User: The target is a Streptomyces acyl carrier protein: MSTIKEQVIQLIATQLGVKEQEVTPEKSLVDDLGADSEDTLELKVVLEDHFGIVIPDEEAERIRTVQHAINYAMASR
The starting binder is an antibody Fv: VH: EVQLVESGGGLVKPGGSLKLSCAASGFTIGDHSMSWVRQSPEKRLEWVATIKPSGGSTYYPDSVKGRFTISRDNAKNTLYLQMSSLRSDDTAIYYCTRKENPLVRIGYWGQGTILTVSS VL: DIVVTQSPKFMSTSAGDRVSITCKARQDIYSLLNWYQQKPGQSPKLLIYRASKRYTGVPDRFTGSGSGTDFTLTISSVQSEDVADYFCQQKIGSTLTFGAGTKLELK
Where do they meet?

Model: On a largely helical surface. The target's acidic D36, E38, D39 and E42 face basic antibody residues, while its L11, V45, V46, D49 and H50 lie against the light chain. Numbering is sequential along each chain. Every structure and binding effect here is computed, not measured. Each trial is compared with the best design so far, the template.

User: Trial 1 makes heavy-chain S33V, P53I and K99R. S33 in CDR-H1 hydrogen-bonds to E38, P53 in CDR-H2 grazes D36, and K99 in CDR-H3 salt-bridges to E38. What happens?

Model: Predicted affinity holds level, and the template stays. V33 loses the hydrogen bond and I53 makes no lasting contact, but R99 keeps the salt bridge, which may be enough.

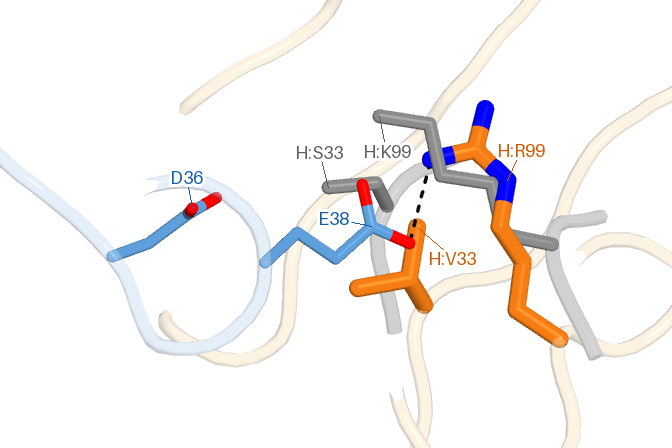
Heavy-chain K99R and S33V near D36 and E38, with old side chains gray, new ones orange and target residues blue. Here and below, any dashes link polar atoms that lie close in one sampled model; the discussion ignores those that don't recur across predictions.

User: Trial 2 combines heavy-chain K52F with light-chain Y30V and L32Y. K52 pairs with D36 and D39. In CDR-L1, Y30 lies against L11, V46, D49 and H50, and L32 against V45. How does it fare?

Model: It is a far poorer predicted binder, with no reliable placement on the target. Losing both a complementary charge and a broad aromatic contact could explain that.

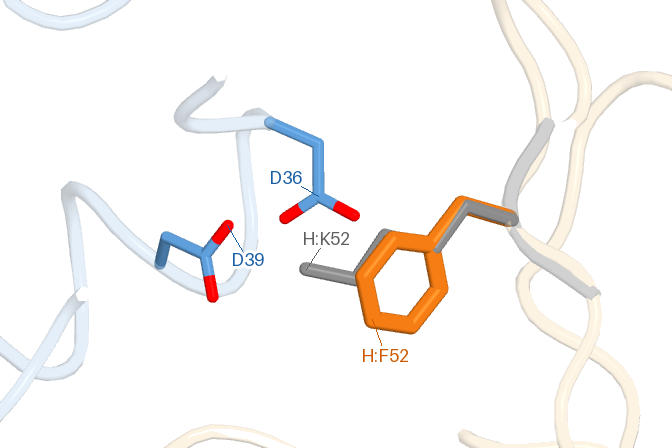
Heavy-chain K52F near D36 and D39, overlaid on the template's pose.

User: Trial 3 makes light-chain L32A, at the V45 contact, and G93I, where CDR-L3 skims T14, Q15 and G17. And the prediction?

Model: Predicted affinity falls sharply, and the binding mode becomes uncertain. Alanine offers less hydrophobic surface, and isoleucine may not fit where glycine approaches the target.

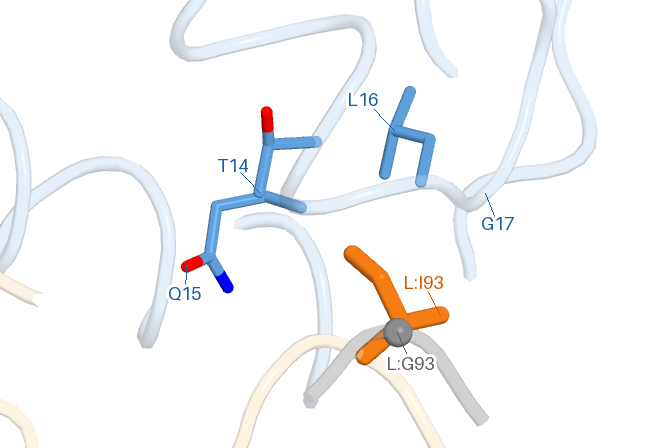
Light-chain G93I beside T14, Q15, L16 and G17.

User: What about trial 4, heavy-chain P53N and L103I? The proline grazes D36, and the CDR-H3 leucine rests on V45.

Model: The pair is predicted to be harmless, with no gain to carry forward. N53 still grazes D36, and I103 only brushes E42. Heavy-chain R105 gains a salt bridge to D39 and light-chain Y30 a hydrogen bond to H50, perhaps offsetting the lost packing.

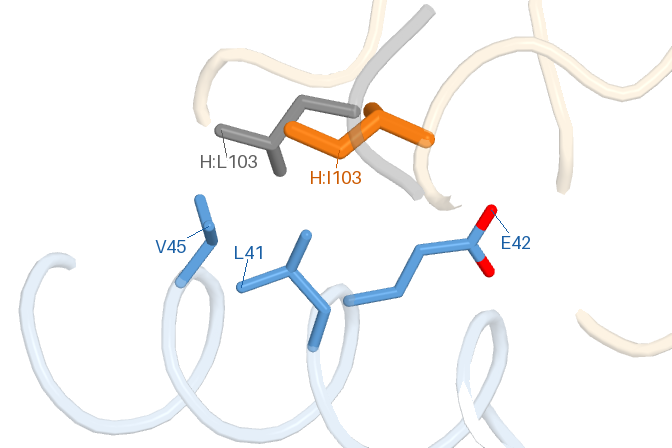
Heavy-chain L103I near L41, E42 and V45.

User: Trial 5 introduces heavy-chain P102Y and light-chain L32F, where the old residues contact L41 and V45 respectively. What do the rings do?

Model: Together they are predicted to be harmful, and no dependable pose emerges. These positions may lack room for aromatics.

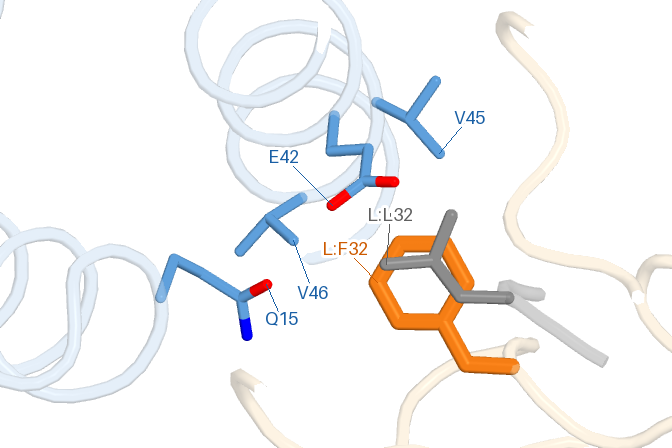
Light-chain L32F near Q15, E42, V45 and V46.

User: Trial 6 makes heavy-chain K52P and R105M, plus light-chain S31Y. K52 pairs with D36 and D39, R105 with E42, and S31 hydrogen-bonds to D49. What follows?

Model: It ties the template in silico without replacing it, but docks differently. P52 now meets D49 and H50, M105 has no stable partner, and Y31 lies against E38 and L41 while hydrogen-bonding to E42. The tie therefore says little about those salt bridges in the original orientation.

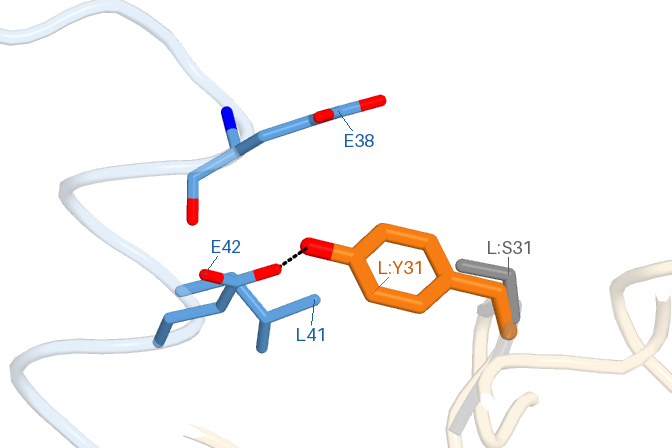
Light-chain S31Y near E38, L41 and E42, with the old binder overlaid on the new pose.

User: Trial 7 makes heavy-chain P53L and L103S, at the D36 and V45 contacts, and light-chain Y30F, at the L11, V46, D49 and H50 patch. How does it compare?

Model: Predicted affinity rises, and this becomes the template. F30 settles against Q10, L11, T14 and H50, L53 reaches E38, and S103 only skims V45. Light-chain L32 gains V46, while light-chain R50 loses a salt bridge to E48. Without a hydroxyl, the ring may sit more comfortably by L11, though no mutation can be credited alone.

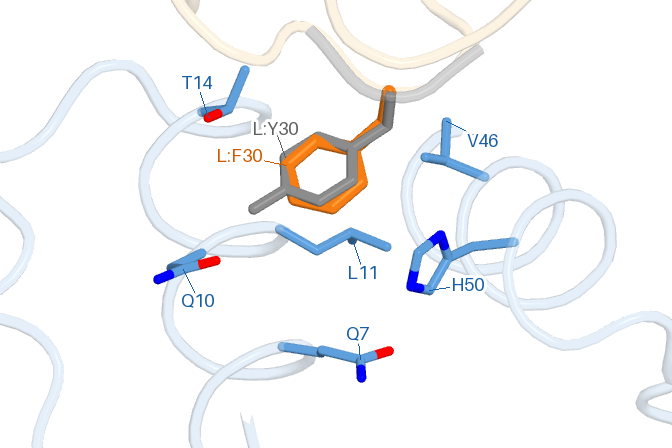
Light-chain Y30F among Q7, Q10, L11, T14, V46 and H50, with the old binder overlaid on the new pose.

User: Trial 8 tries heavy-chain L53I with light-chain S31F and K91P. L53 contacts E38, S31 hydrogen-bonds to D49, and K91 in CDR-L3 pairs with E42. The result?

Model: It underperforms badly in silico and cannot be placed with confidence. Two polar partners for target carboxylates disappear, and proline may also distort the loop.

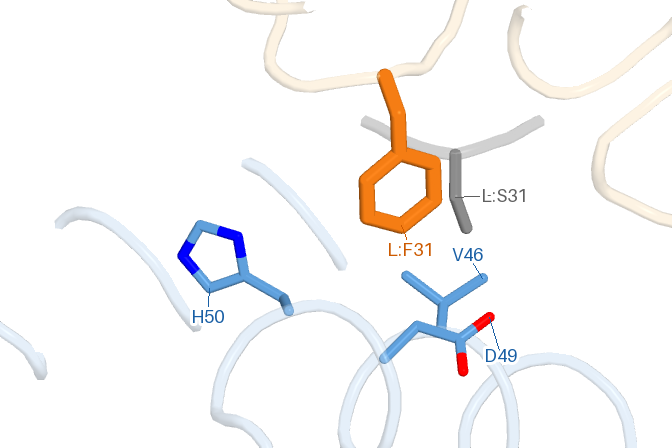
Light-chain S31F near V46, D49 and H50.

User: Trial 9 makes heavy-chain P102F and S103W. P102 sits against E38 and L41, and S103 skims V45. What does the extra bulk do?

Model: Predicted affinity falls steeply, leaving no convincing pose. As in trial 5, a ring at 102 may crowd the helix, although neither trial tests it alone.

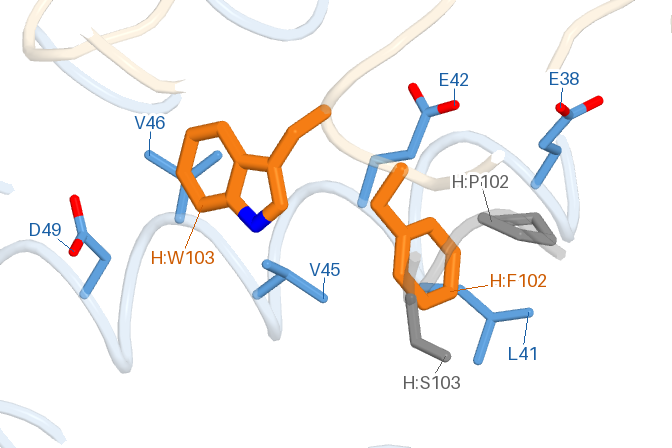
Heavy-chain P102F and S103W near E38, L41, E42, V45, V46 and D49.

User: In trial 10, heavy-chain S103Y and R105D join light-chain I29T. S103 skims V45, R105 now has no regular partner, and I29 grazes T14. Any change?

Model: This is a poorer predicted binder. Y103 contacts V45 and D49 and hydrogen-bonds to the V45 backbone, but T29 drifts from T14 and light-chain S31 loses its hydrogen bond to D49. D105 also sits near E42, where repulsion probably costs something.

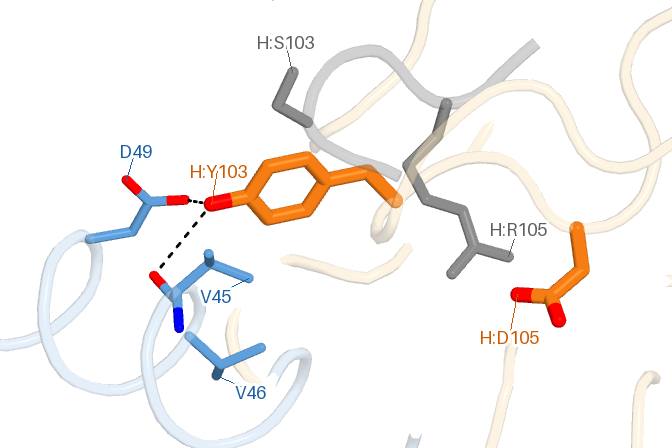
Heavy-chain S103Y and R105D with V45, V46 and D49, the old binder overlaid on the new pose.

User: Trial 11 pairs heavy-chain S33H with light-chain F30Y. S33 hydrogen-bonds to E38, and F30 covers Q10, L11, T14 and H50. What is predicted?

Model: The combination is predicted to be very harmful. H33 hydrogen-bonds to both D36 and E38, yet heavy-chain K52 loses its D36 salt bridge, and Y30 keeps only L11 and H50. Histidine may displace the lysine, and tyrosine seems to fit the patch less well.

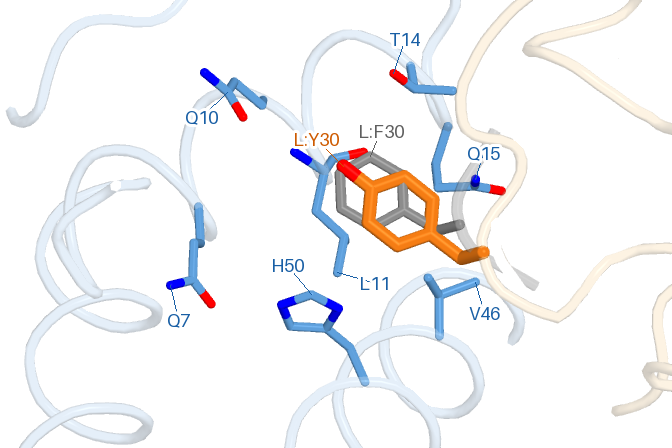
Light-chain F30Y among Q7, Q10, L11, T14, Q15, V46 and H50.

User: Trial 12 makes heavy-chain L53S, at an E38 contact, and light-chain S94H, at a CDR-L3 position with no consistent contact. How does it do?

Model: It outperforms the template in silico and takes its place. S53 just brushes E38, and H94 lightly meets L16 and D39. Heavy-chain K52 adds a salt bridge to E38, and heavy-chain P102 gains V45. The smaller serine may give the lysine access, though H94 could contribute.

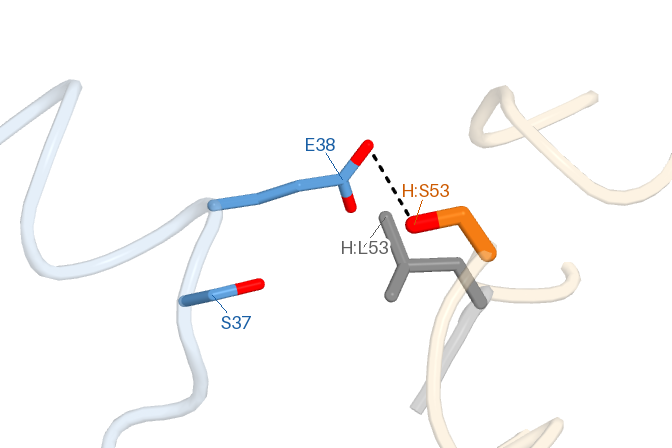
Heavy-chain L53S beside S37 and E38.

User: Trial 13 makes heavy-chain I29V, K52R and P102G. I29 stays clear of the target, K52 pairs with D36, E38 and D39, and P102 rests on V45. What then?

Model: Predicted affinity falls. V29 remains out of contact and R52 keeps the salt bridges, but G102 hardly reaches L41 or V45. Losing proline's packing and rigidity is a plausible cause.

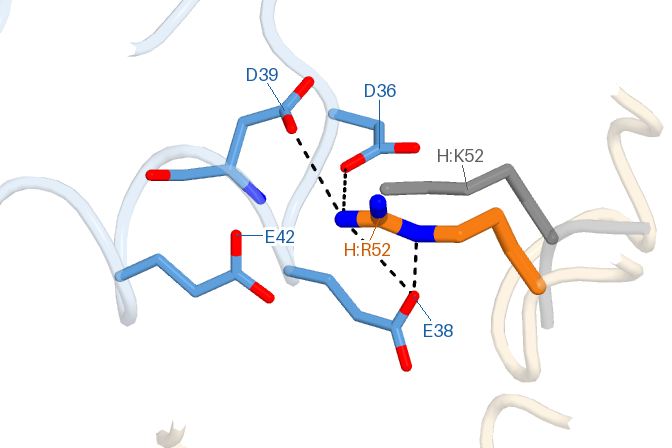
Heavy-chain K52R among D36, E38, D39 and E42.

User: Trial 14 combines heavy-chain K52R, at that same acidic cluster, with light-chain S31T, where serine packs and hydrogen-bonds with D49. How does this pair fare?

Model: It underperforms in silico. R52 retains the salt bridges and T31 the hydrogen bond, though not the packing, so the contacts explain little. Arginine appears in both this decline and the previous one, hinting that lysine fits better.

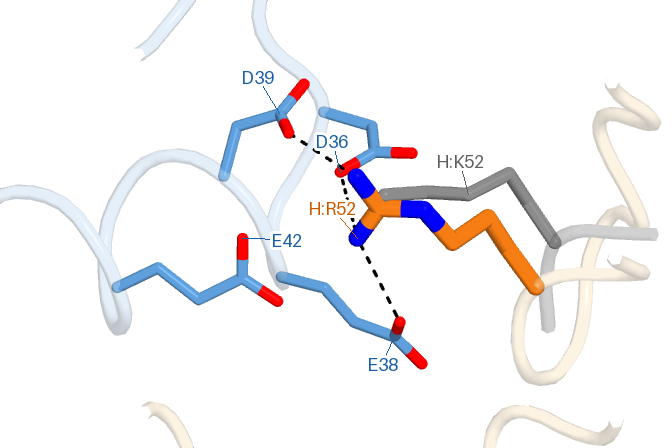
Heavy-chain K52R with D36, E38, D39 and E42.

User: Trial 15 makes heavy-chain S54N with light-chain D28G and F30L. S54 grazes D36 and S37, D28 grazes T14, and F30 spans Q10, L11, T14 and H50. The outcome?

Model: It is a much poorer predicted binder. N54 loses contact, G28 brushes Q10, and L30 reaches only Q10 and L11, suggesting leucine cannot span the patch. Heavy-chain K52 also loses its E38 salt bridge, and light-chain K53 replaces S31 at D49.

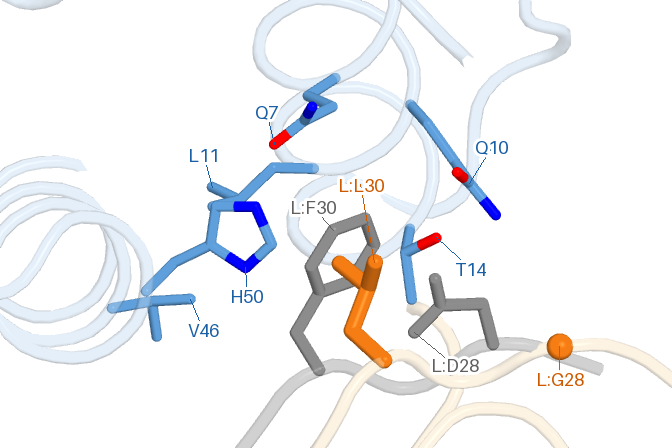
Light-chain F30L and D28G near Q7, Q10, L11, T14, V46 and H50.

User: Trial 16 makes heavy-chain S103D, where serine now brushes E42, and light-chain F30T on the L11 patch. What happens?

Model: Predicted affinity falls a long way. T30 gives up T14 and H50, and D103 lies by E42 and V45. Reduced coverage and an acid beside an acid probably both matter.

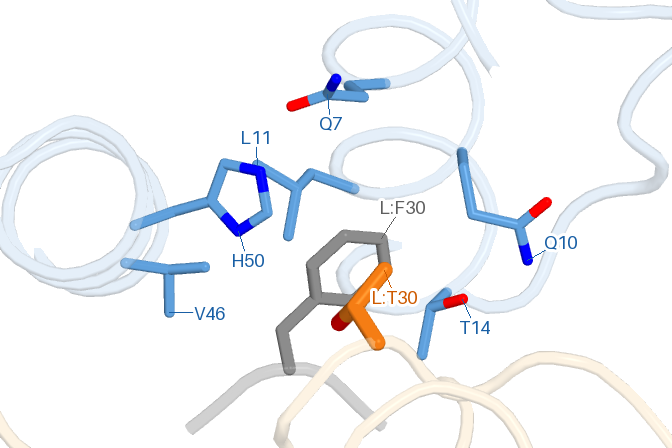
Light-chain F30T among Q7, Q10, L11, T14, V46 and H50.

User: Trial 17 makes heavy-chain S33N and S54Y with light-chain F30D. S33 hydrogen-bonds to E38, S54 grazes D36 and S37, and F30 covers the L11 patch. How does it compare?

Model: The set is predicted to be strongly harmful, and no trustworthy pose forms. Aspartate is likely a poor match for L11, though the other mutations may share the cost.

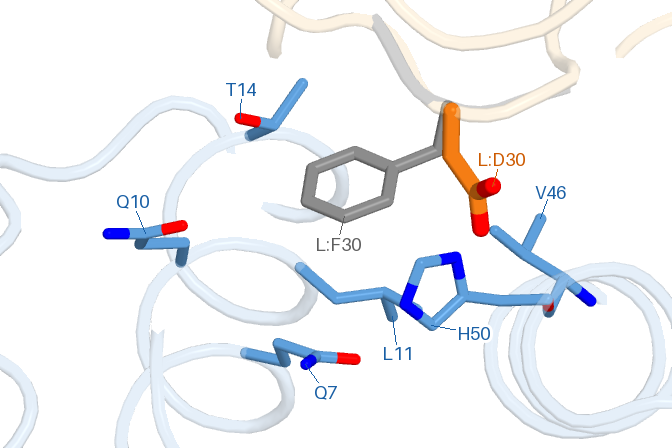
Light-chain F30D near Q7, Q10, L11, T14, V46 and H50, overlaid on the template's pose.

User: Which design is best overall?

Model: The trial 12 design, carrying heavy-chain P53S and L103S and light-chain Y30F and S94H relative to the start. It is a far better predicted binder than the starting Fv, with a moderately confident interface.
Its sequence is: VH: EVQLVESGGGLVKPGGSLKLSCAASGFTIGDHSMSWVRQSPEKRLEWVATIKSSGGSTYYPDSVKGRFTISRDNAKNTLYLQMSSLRSDDTAIYYCTRKENPSVRIGYWGQGTILTVSS VL: DIVVTQSPKFMSTSAGDRVSITCKARQDIFSLLNWYQQKPGQSPKLLIYRASKRYTGVPDRFTGSGSGTDFTLTISSVQSEDVADYFCQQKIGHTLTFGAGTKLELK

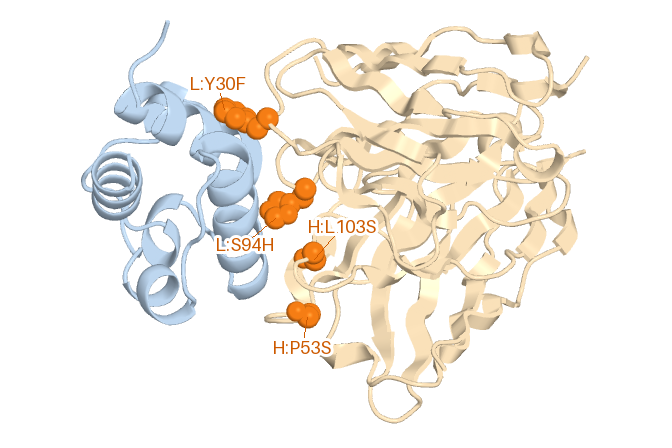
The final complex, with the target pale blue, the binder pale orange and changed side chains as orange spheres.

User: What does this target want from a binder?

Model: The predictions favor positive charge facing the acidic cluster: heavy-chain K52 at D36, E38 and D39, and heavy-chain K99 and light-chain K91 at E42. They favor phenylalanine at light-chain 30, spanning Q10, L11, T14 and H50, and compact hydrophobes, heavy-chain P102 and light-chain L32, on V45 and V46.

Small residues complete the modelled fit. Heavy-chain S33 hydrogen-bonds to E38, light-chain G93 to the T14 backbone, and light-chain S31 to D49, which also pairs with light-chain R50.

The predictions disfavor acids near E42, rings at heavy-chain 102 or light-chain 32, and smaller or more polar replacements for light-chain F30. Every trial combines mutations, so these single-position preferences remain inferences.